# Shaping a minibinder against a UPF0276 protein

Our starting design is a 73-residue minibinder that sits mostly against the loops of its target, the UPF0276 protein SAMN02800691_3410 from Pseudomonadota.

Target sequence: MSPLSAGLGFKPQHVRDALDASLPGLWFEVHPENYLADGGPAPAMLDALSERHPVSLHGVSLSLAGASPPDAEHLRRLRQLIDRVQPALVSEHLAWSAWGGTYLPDLLPFPRTHDALAHVVDNLARSQDALGRRISIENPSHYLAIDGHAWSETDFLAELVRRTGCGLLLDVNNVHVSAHNLGTSARAYLDAFPLQAVTEVHLAGHGVDASLDGGLLVDSHDAAVAEPVWELYRYVLQRMGPVPTLIERDGNVPAFDELMSECLRANDMLSAQEKAA

Starting binder sequence: MLRFSDIAAVARQTRKLPDGSTLHIIIFLLRNGDPKIARFKDRPSEEILTTDNGDRVRIEIDENGRWRLTFLD

The predicted pose of the binder on its target:
């Protein structure tokens, strides 16, 4: 089996193309929340996909930054899915999506206080124990600056790694979006990122939030990967070496061949970096 | 008073109003207590936002549309 190279976010509308694809090192990522039913078309589709390709589970529902522990029933169902499909990678967001029993559809940023760090550490440790494995945590995107953080984001992530043994998922598009929105340096962020803990990279596109004179970028994942994001990806690969890389596309999903062309571009960059190592 | 140490998260929502303007809704989720909400149309008229319950927070939006929130003690 080839080591993981470039992969694609799986779309059910592309299931036939994904099953027929034969690129060495190709893998697919799903949101496990869409596949937790005890039976039916969705779990069967994931089973078929996982028989042909390595799969990654990228969760959106653990709410690791929340004050409450992750939902025990959700963790149980996620564990059963992990045991069944044997994913190559399991990851989650550094955000929260539920508070006090209310589900919020966005992955919300939070103030990085000492208390927030303690809460995320506890929630992450509980999740890894329940799932019986390490999971990787994705850096979030930001739309606004908040003064007063006790931790830089990169130091916060480094503490998560140190305290829980977790991996990190580096979303380069989020780095670009956040640097633009906050007026900070994307390269400085990557220089401080705990690259030794990175298990997976995401590349995605972004949009513009027209509601404030088009000044903010939105982590919409509904466009092709922008050239500045590709340049940041090259920059970070030169520093950490090749790492499994996903092309993420959630909206305005194009034909499979179009996604595959972005996947091949990432594959070429990973291959070139492997030779230089 | 909204203090940084009480904030669990800050959410932003937008709504397009019938007159064509955009309503911005800033939601302060607290570790203890009900959410606090501030609203403004298109661009804030001053550097201080007031929540529905009268708490105050500074907001700055620069020439490039970048936002900064500063909590007042």
């Amino acid at each position: 089996m080839s080591p993981l190279s470039a992969g694609l976010g799986f779309k059910p509308q592309h299931v036939r193309d994904a099953l027929d694809a034969s690129l060495p090192g190709l893998w697919f990522e799903v949101h496990p929340e869409n596949y937790l039913a005890d039976g039916g078309p969705a779990p069967a589709m994931l089973d078929a996909l996982s028989e042909r390709h390595p799969v990654s589970l990228h969760g959106v529902s653990l709410s690791l930054a929340g004050a409450s522990p992750p939902d025990a029933e959700h963790l149980r169902r996620l564990r059963q899915l992990i045991d069944r499909v044997q994913p190559a990678l399991v990851s989650e967001h550094l955000a929260w999506s539920a508070w006090g029993g209310t589900y919020l559809p966005d992955l919300l940023p939070f103030p990085r206080t000492h208390d927030a760090l303690a809460h995320v550490v506890d929630n992450l440790a509980r999740s890894q124990d329940a799932l019986g494995r390490r999971i990787s945590i994705e850096n979030p995107s930001h739309y606004l600056a908040i003064d007063g953080h006790a931790w830089s984001e990169t130091d916060f992530l480094a503490e998560l790694v140190r305290r829980t043994g977790c991996g990190l998922l580096l979303d380069v598009n989020n780095v670009h979006v956040s640097a633009h929105n906050l007026g900070t340096s994307a390269r400085a962020y990557l220089d401080a990122f705990p690259l030794q803990a990175v298990t997976e990279v995401h590349l995605a596109g972004h949009g513009v939030d027209a509601s404030l004179d088009g000044g903010l970028l939105v982590d919409s994942h509904d466009a092709a990967v922008a050239e500045p994001v590709w340049e940041l990806y090259r920059y970070v690969l030169q520093r950490m070496g090749p790492v499994p890389t996903l092309i993420e596309r959630d909206g305005n999903v194009p034909a499979f061949d179009e996604l595959m062309s972005e996947c091949l571009r990432a594959n070429d960059m990973l291959s070139a970096q492997e030779k230089a190592a | 008073m909204l203090r940084f140490s009480d904030i669990a998260a800050v959410a932003r929502q937008t709504r397009k109003l019938p007159d064509g303007s955009t309503l911005h809704i800033i939601i302060f989720l607290l570790r203890n207590g009900d959410p606090k909400i501030a609203r403004f149309k298109d661009r804030p008229s001053e550097e201080i936002l007031t929540t529905d319950n009268g708490d105050r927070v500074r907001i700055e939006i620069d020439e490039n549309g970048r936002w900064r929130l500063t909590f007042l003690d």

The binder's sixth strand runs along the target's L144–D147 stretch, forming backbone hydrogen bonds with A145 and D147. Its N-terminal loop rests near the target's P111, while its first two strands reach the target's W96, W99, L108, S211 and L212.

Every structure here, and every verdict on whether binding rises, falls or holds, comes from computation rather than measurement. All edits are to the binder, and each mutant is compared with the parent sequence, the best design up to that point.

## Around the target's W99, P111 and I146

So if we introduce L30M/E47A, does binding go down? No, it is predicted to hold steady, and the parent sequence stays. The binder's L30 makes a backbone hydrogen bond to the target's W99, whereas methionine only grazes that residue. Neither glutamate nor alanine at binder position 47 has a lasting contact with the target. The pair of edits seems tolerated, even without that hydrogen bond.

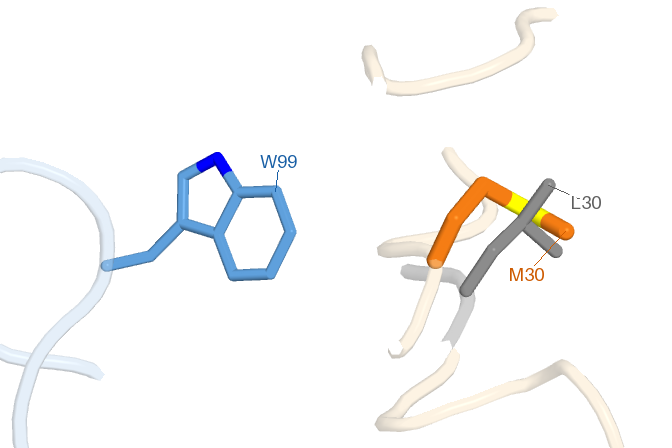
L30M beside the target's W99, with the old side chain in gray, the new one in orange and target residues in blue. Each close-up shows one of several predicted models, with close polar atoms joined by dashes; only those that persist from model to model count as bonds in the text.

What is our best estimate for V10Y/W67D/R68Y: does it strengthen, weaken or preserve binding? It weakens it greatly, by this estimate, and we discard it. In the parent sequence, V10 lies against the target's I146, W67 against L144 and L212, and R68 forms a salt bridge with D147. The mutant has no reliable bound structure, so we cannot read its contacts. Added bulk, a charge beside two leucines and the removal of a salt bridge partner are all plausible causes, but we cannot separate them.

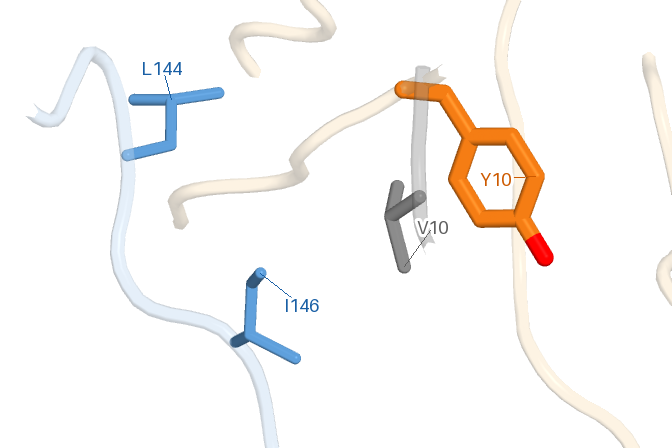
V10Y with the target's L144 and I146.

Should we call F4R/R31L/R68Q a gain, a loss or neutral? A large predicted loss, so the parent sequence stands. The binder's F4 covers the target's P111, T113, I146, G148 and H149, while R31 only brushes W99, A116 and H119. Again the mutant cannot be placed with confidence. Arginine may suit the partly nonpolar patch under F4 poorly, and glutamine cannot supply R68's charge to the target's D147. Both this mutant and the previous one replace R68, which is suggestive, though neither isolates it.

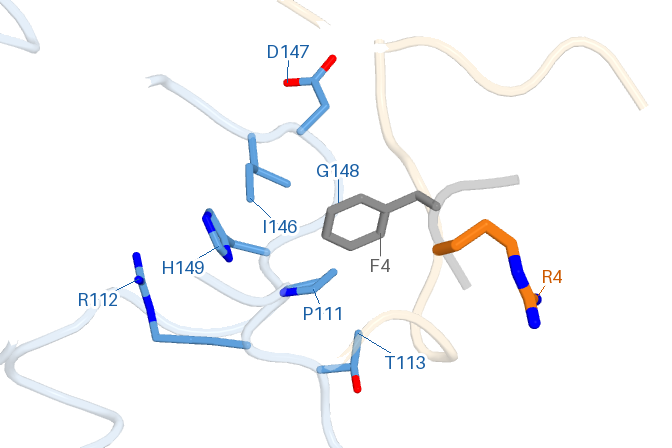
F4R with the target's P111, T113 and I146–H149 among the residues drawn.

## The edge at the target's S211

Is T22V/H24N predicted to bind more strongly? No, it appears comparable, and we do not adopt it. Valine at binder position 22 leans on the target's S211 just as the similarly shaped threonine does. The binder's H24 touches the target's L212, and asparagine gives up that contact. Neither the threonine hydroxyl nor the histidine ring looks essential here.

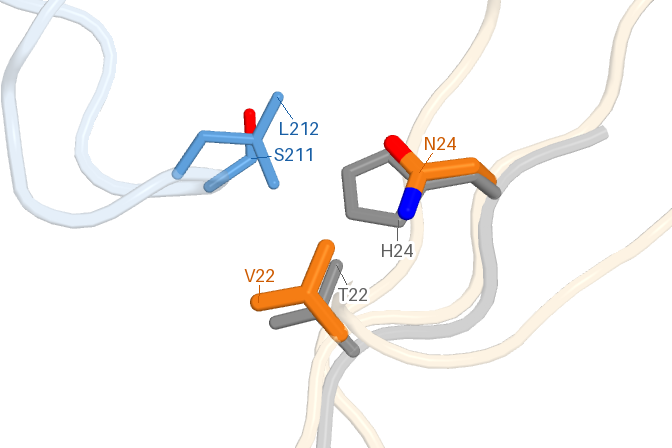
T22V/H24N beside the target's S211 and L212.

If we introduce T14V, does binding drop? No, the prediction is about level, and the parent sequence is unchanged. Threonine and valine at this first-strand position both just skim the target's S211. With so little contact, trading a hydroxyl for a methyl group probably has little to act on.

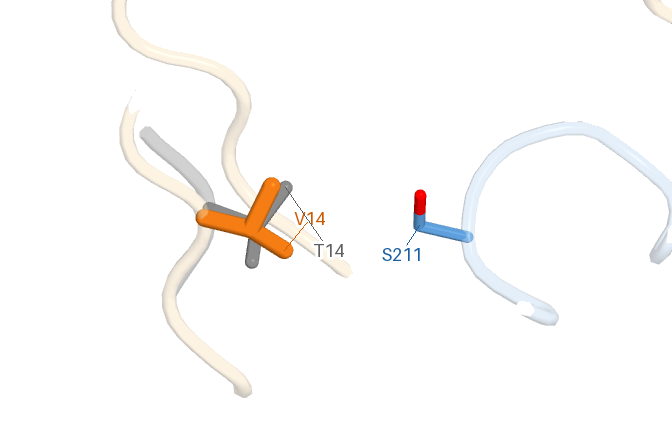
T14V near the target's S211.

## The binder's sixth strand

Would we expect R66E to strengthen, weaken or preserve binding? The computed answer is a severe weakening, and we reject it. The binder's R66 hydrogen-bonds to the backbone of the target's H180 and lies along N181 and G183. With glutamate, no dependable complex emerges. Arginine can donate hydrogen bonds to a backbone carbonyl, which the shorter, negatively charged glutamate cannot, and that may be the reason. Because this edit comes alone, we can assign the loss to position 66.

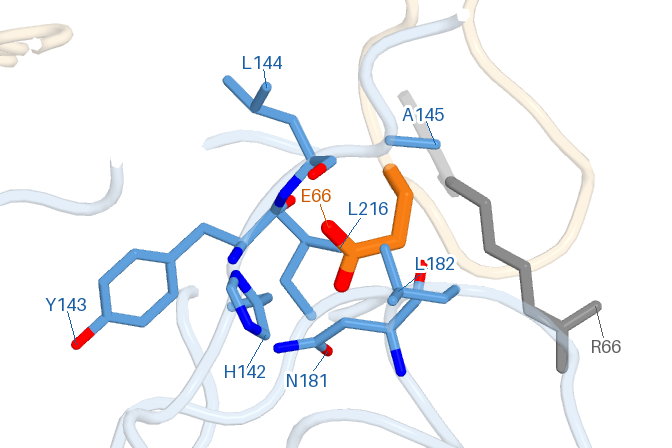
R66E laid onto the earlier design's pose, with target residues including H142–A145, N181 and L182.

Is W67V a gain, a loss or neutral? A predicted gain, and it becomes the parent sequence. Valine keeps the binder's contact with the target's L144 and the backbone hydrogen bond with A145, but no longer reaches L212.

Elsewhere, the binder's R12 gives up its salt bridge with the target's D209, gaining a hydrogen bond to the backbone of Y143 and a contact with L216. The binder's T14 now hydrogen-bonds to D209, while A11 loses its packing against the target's L108. Valine is nonpolar and well suited to a strand, and its smaller size may let the first strand settle differently.

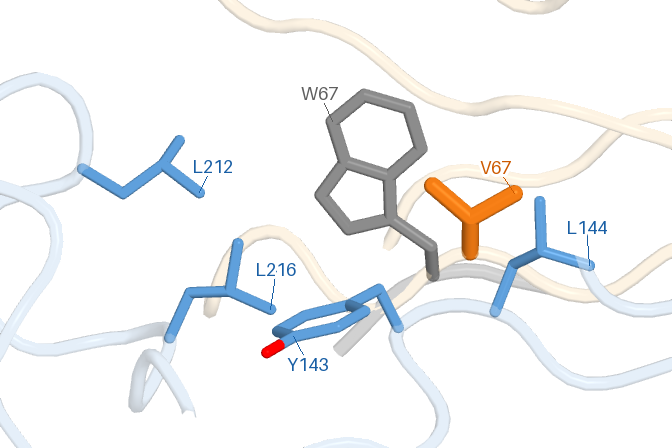
W67V among the target's Y143, L144, L212 and L216.

## The binder's N-terminal loop and first strand

Is F4I predicted to bind more strongly? Yes, it appears to, and we carry it forward. Phenylalanine in the binder's loop touches the target's P111, T113, I146 and G148, whereas isoleucine keeps only P111 and G148. The contacts alone do not explain the improvement. A smaller nonpolar side chain may simply fit this patch more comfortably.

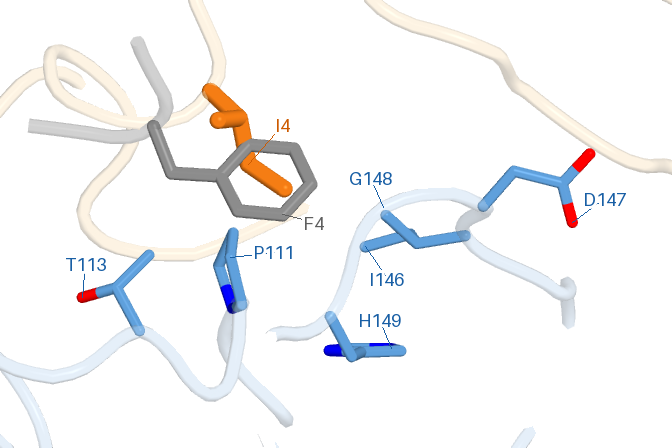
F4I beside the target's P111, T113 and I146–H149.

So if we introduce V10I, does binding go down? Yes, it is predicted to drop, and we keep valine. Both residues make a backbone hydrogen bond with the target's P109 and nestle against L144 and I146. Farther along the strand, however, the binder's K16 loses its hydrogen bond to the backbone of the target's S211. Perhaps the extra carbon nudges the strand out of place. Tight space would also fit the earlier mutant carrying V10Y, although that one has other edits.

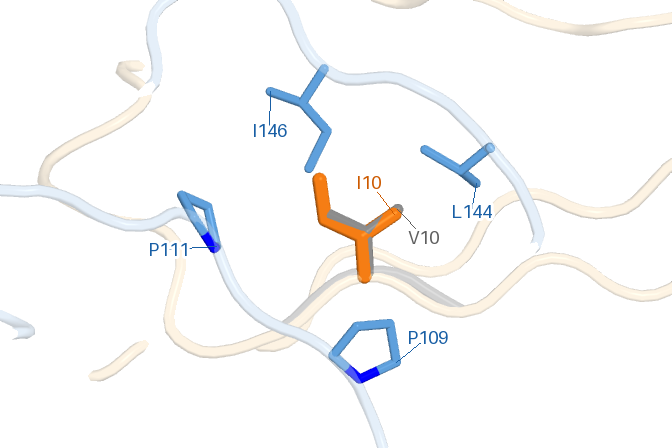
V10I with the target's P109, P111, L144 and I146.

What should we estimate for A9P/K16Y: stronger, weaker or preserved binding? Much weaker, by this estimate, so we set it aside. In the parent sequence, A9 touches the target's L108, and K16 both contacts S211 and hydrogen-bonds to its backbone. The mutant yields no trustworthy binding arrangement. Proline lacks a backbone NH and could distort the strand right beside V10, while tyrosine may not reproduce the lysine's bond. Either edit, or both, could be responsible.

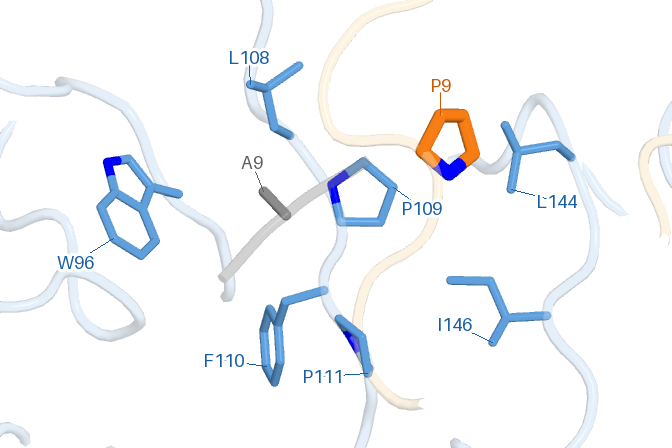
A9P laid onto the earlier design's pose, with target residues including W96 and L108–P111.

## Around the target's L108

How would we classify A11Q/I26Y/R31H: gain, loss or neutral? A computed gain, and all three edits enter the parent sequence. The binder's A11 hardly reaches the target's L108 and L144, but the longer glutamine lies against L108. Tyrosine at binder position 26 only grazes L144, as isoleucine does, and histidine at 31 loses arginine's faint contact with the target's A116.

Meanwhile the binder's R12 gains contact with the target's L212, V10 loses its packing with L144 and I146, and T14 loses its bond to D209. Better coverage of L108 is a reasonable explanation, but no single edit can take the credit.

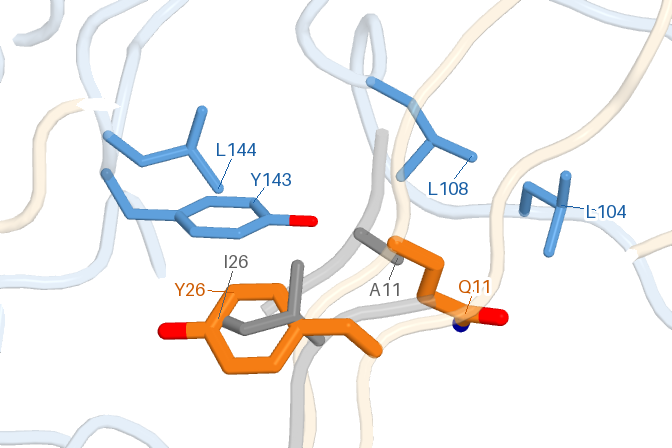
A11Q/I26Y with the target's L104, L108, Y143 and L144.

Is L29Y/H31Y predicted to bind more strongly? Yes, it appears so, and this is our new parent sequence. Leucine at binder position 29 touches the target's W99, and tyrosine spans both W99 and L108. In the binder's adjoining loop, H31 has no persistent partner, whereas Y31 reaches the target's A67. The binder's R12 loses a contact with the target's L144. The broad rings plausibly cover more nonpolar surface, though we cannot say which matters more.

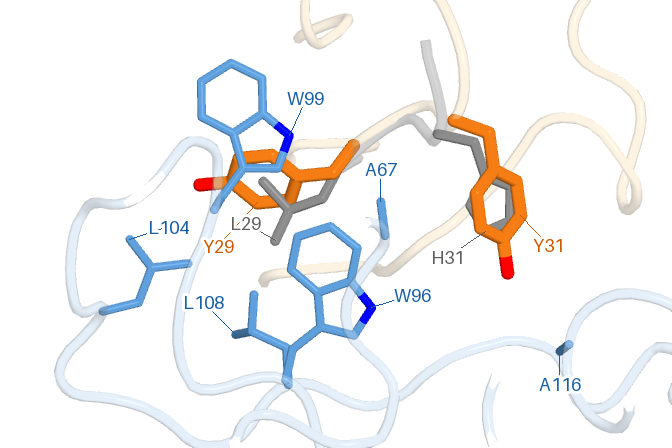
L29Y/H31Y with target residues including A67, W96, W99 and L108.

## Near the target's Y143 and S211

If we introduce S5V/R12E/P35S, does binding fall? Yes, it is predicted to, and we leave these edits behind. Valine at binder position 5 adds only a glancing contact with the target's T113, where serine has none that lasts. The binder's R12 rests against the target's Y143, which glutamate scarcely reaches, and serine at 35 loses proline's contact with the target's W99. The binder's E60 also ends up near the target's D147, bringing like charges together. Lost packing against aromatic residues and this repulsion may all contribute.

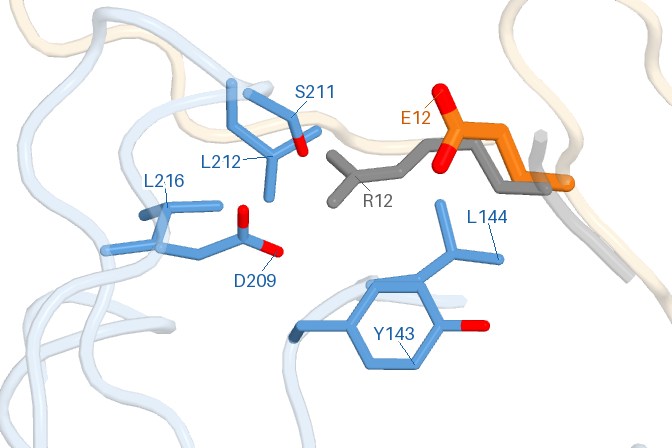
R12E with target residues including Y143, D209 and L216.

Does T22N strengthen, weaken or preserve binding, as best we can estimate? It roughly preserves it, by this estimate, so we retain threonine. The binder's T22 now only brushes the target's S211, and asparagine makes no lasting contact. Together with the earlier valine mutant, this suggests that position 22 contributes little.

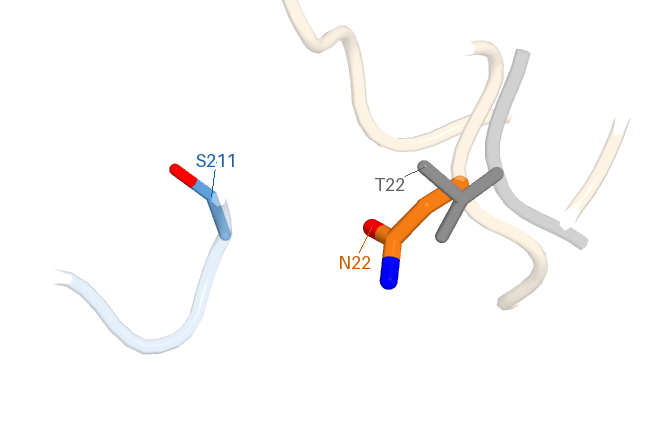
T22N near the target's S211.

## What the target wants

The best design overall carries F4I/A11Q/I26Y/L29Y/R31Y/W67V. It is predicted to bind far better than the starting design, and its interface is modelled with confidence.

Final binder sequence: MLRISDIAAVQRQTRKLPDGSTLHIYIFYLYNGDPKIARFKDRPSEEILTTDNGDRVRIEIDENGRVRLTFLD

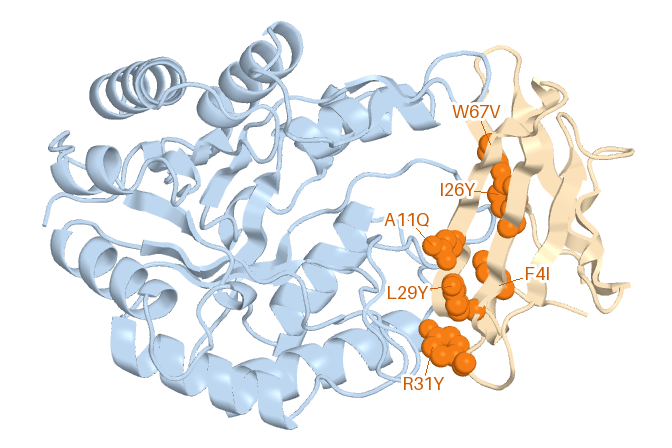
The whole final complex, with the target in pale blue, the binder in pale orange and side chains that differ from the start as orange spheres.

The predictions favor a binder held by backbone hydrogen bonds, from V67 and L69 to the target's A145–D147 stretch and from V10 to the target's P109. Along the sixth strand, they favor arginine at 66 for the backbone of the target's H180 and a compact, nonpolar valine at 67 against L144. The binder's R68 and T70 engage the target's D147, and F71 covers I146, though these residues are never tested singly.

Near the target's P111, the models prefer isoleucine to phenylalanine at binder position 4. The target's W96, W99, L108 and A67 are covered by the binder's A8, A9, Q11, Y29, Y31 and P35, and the predictions favor the combinations that extend this coverage. The binder's R12 is worth keeping against the target's Y143, while positions 14, 22, 24, 30 and 47 appear tolerant of the edits tried.

The predictions argue most directly against glutamate at binder position 66 and extra bulk at 10. With less certainty, because the edits come in groups, they also discourage proline at 9, new charges at 4 or 67, glutamate at 12, replacing K16, P35 or R68, and bringing acidic side chains close to the target's D147.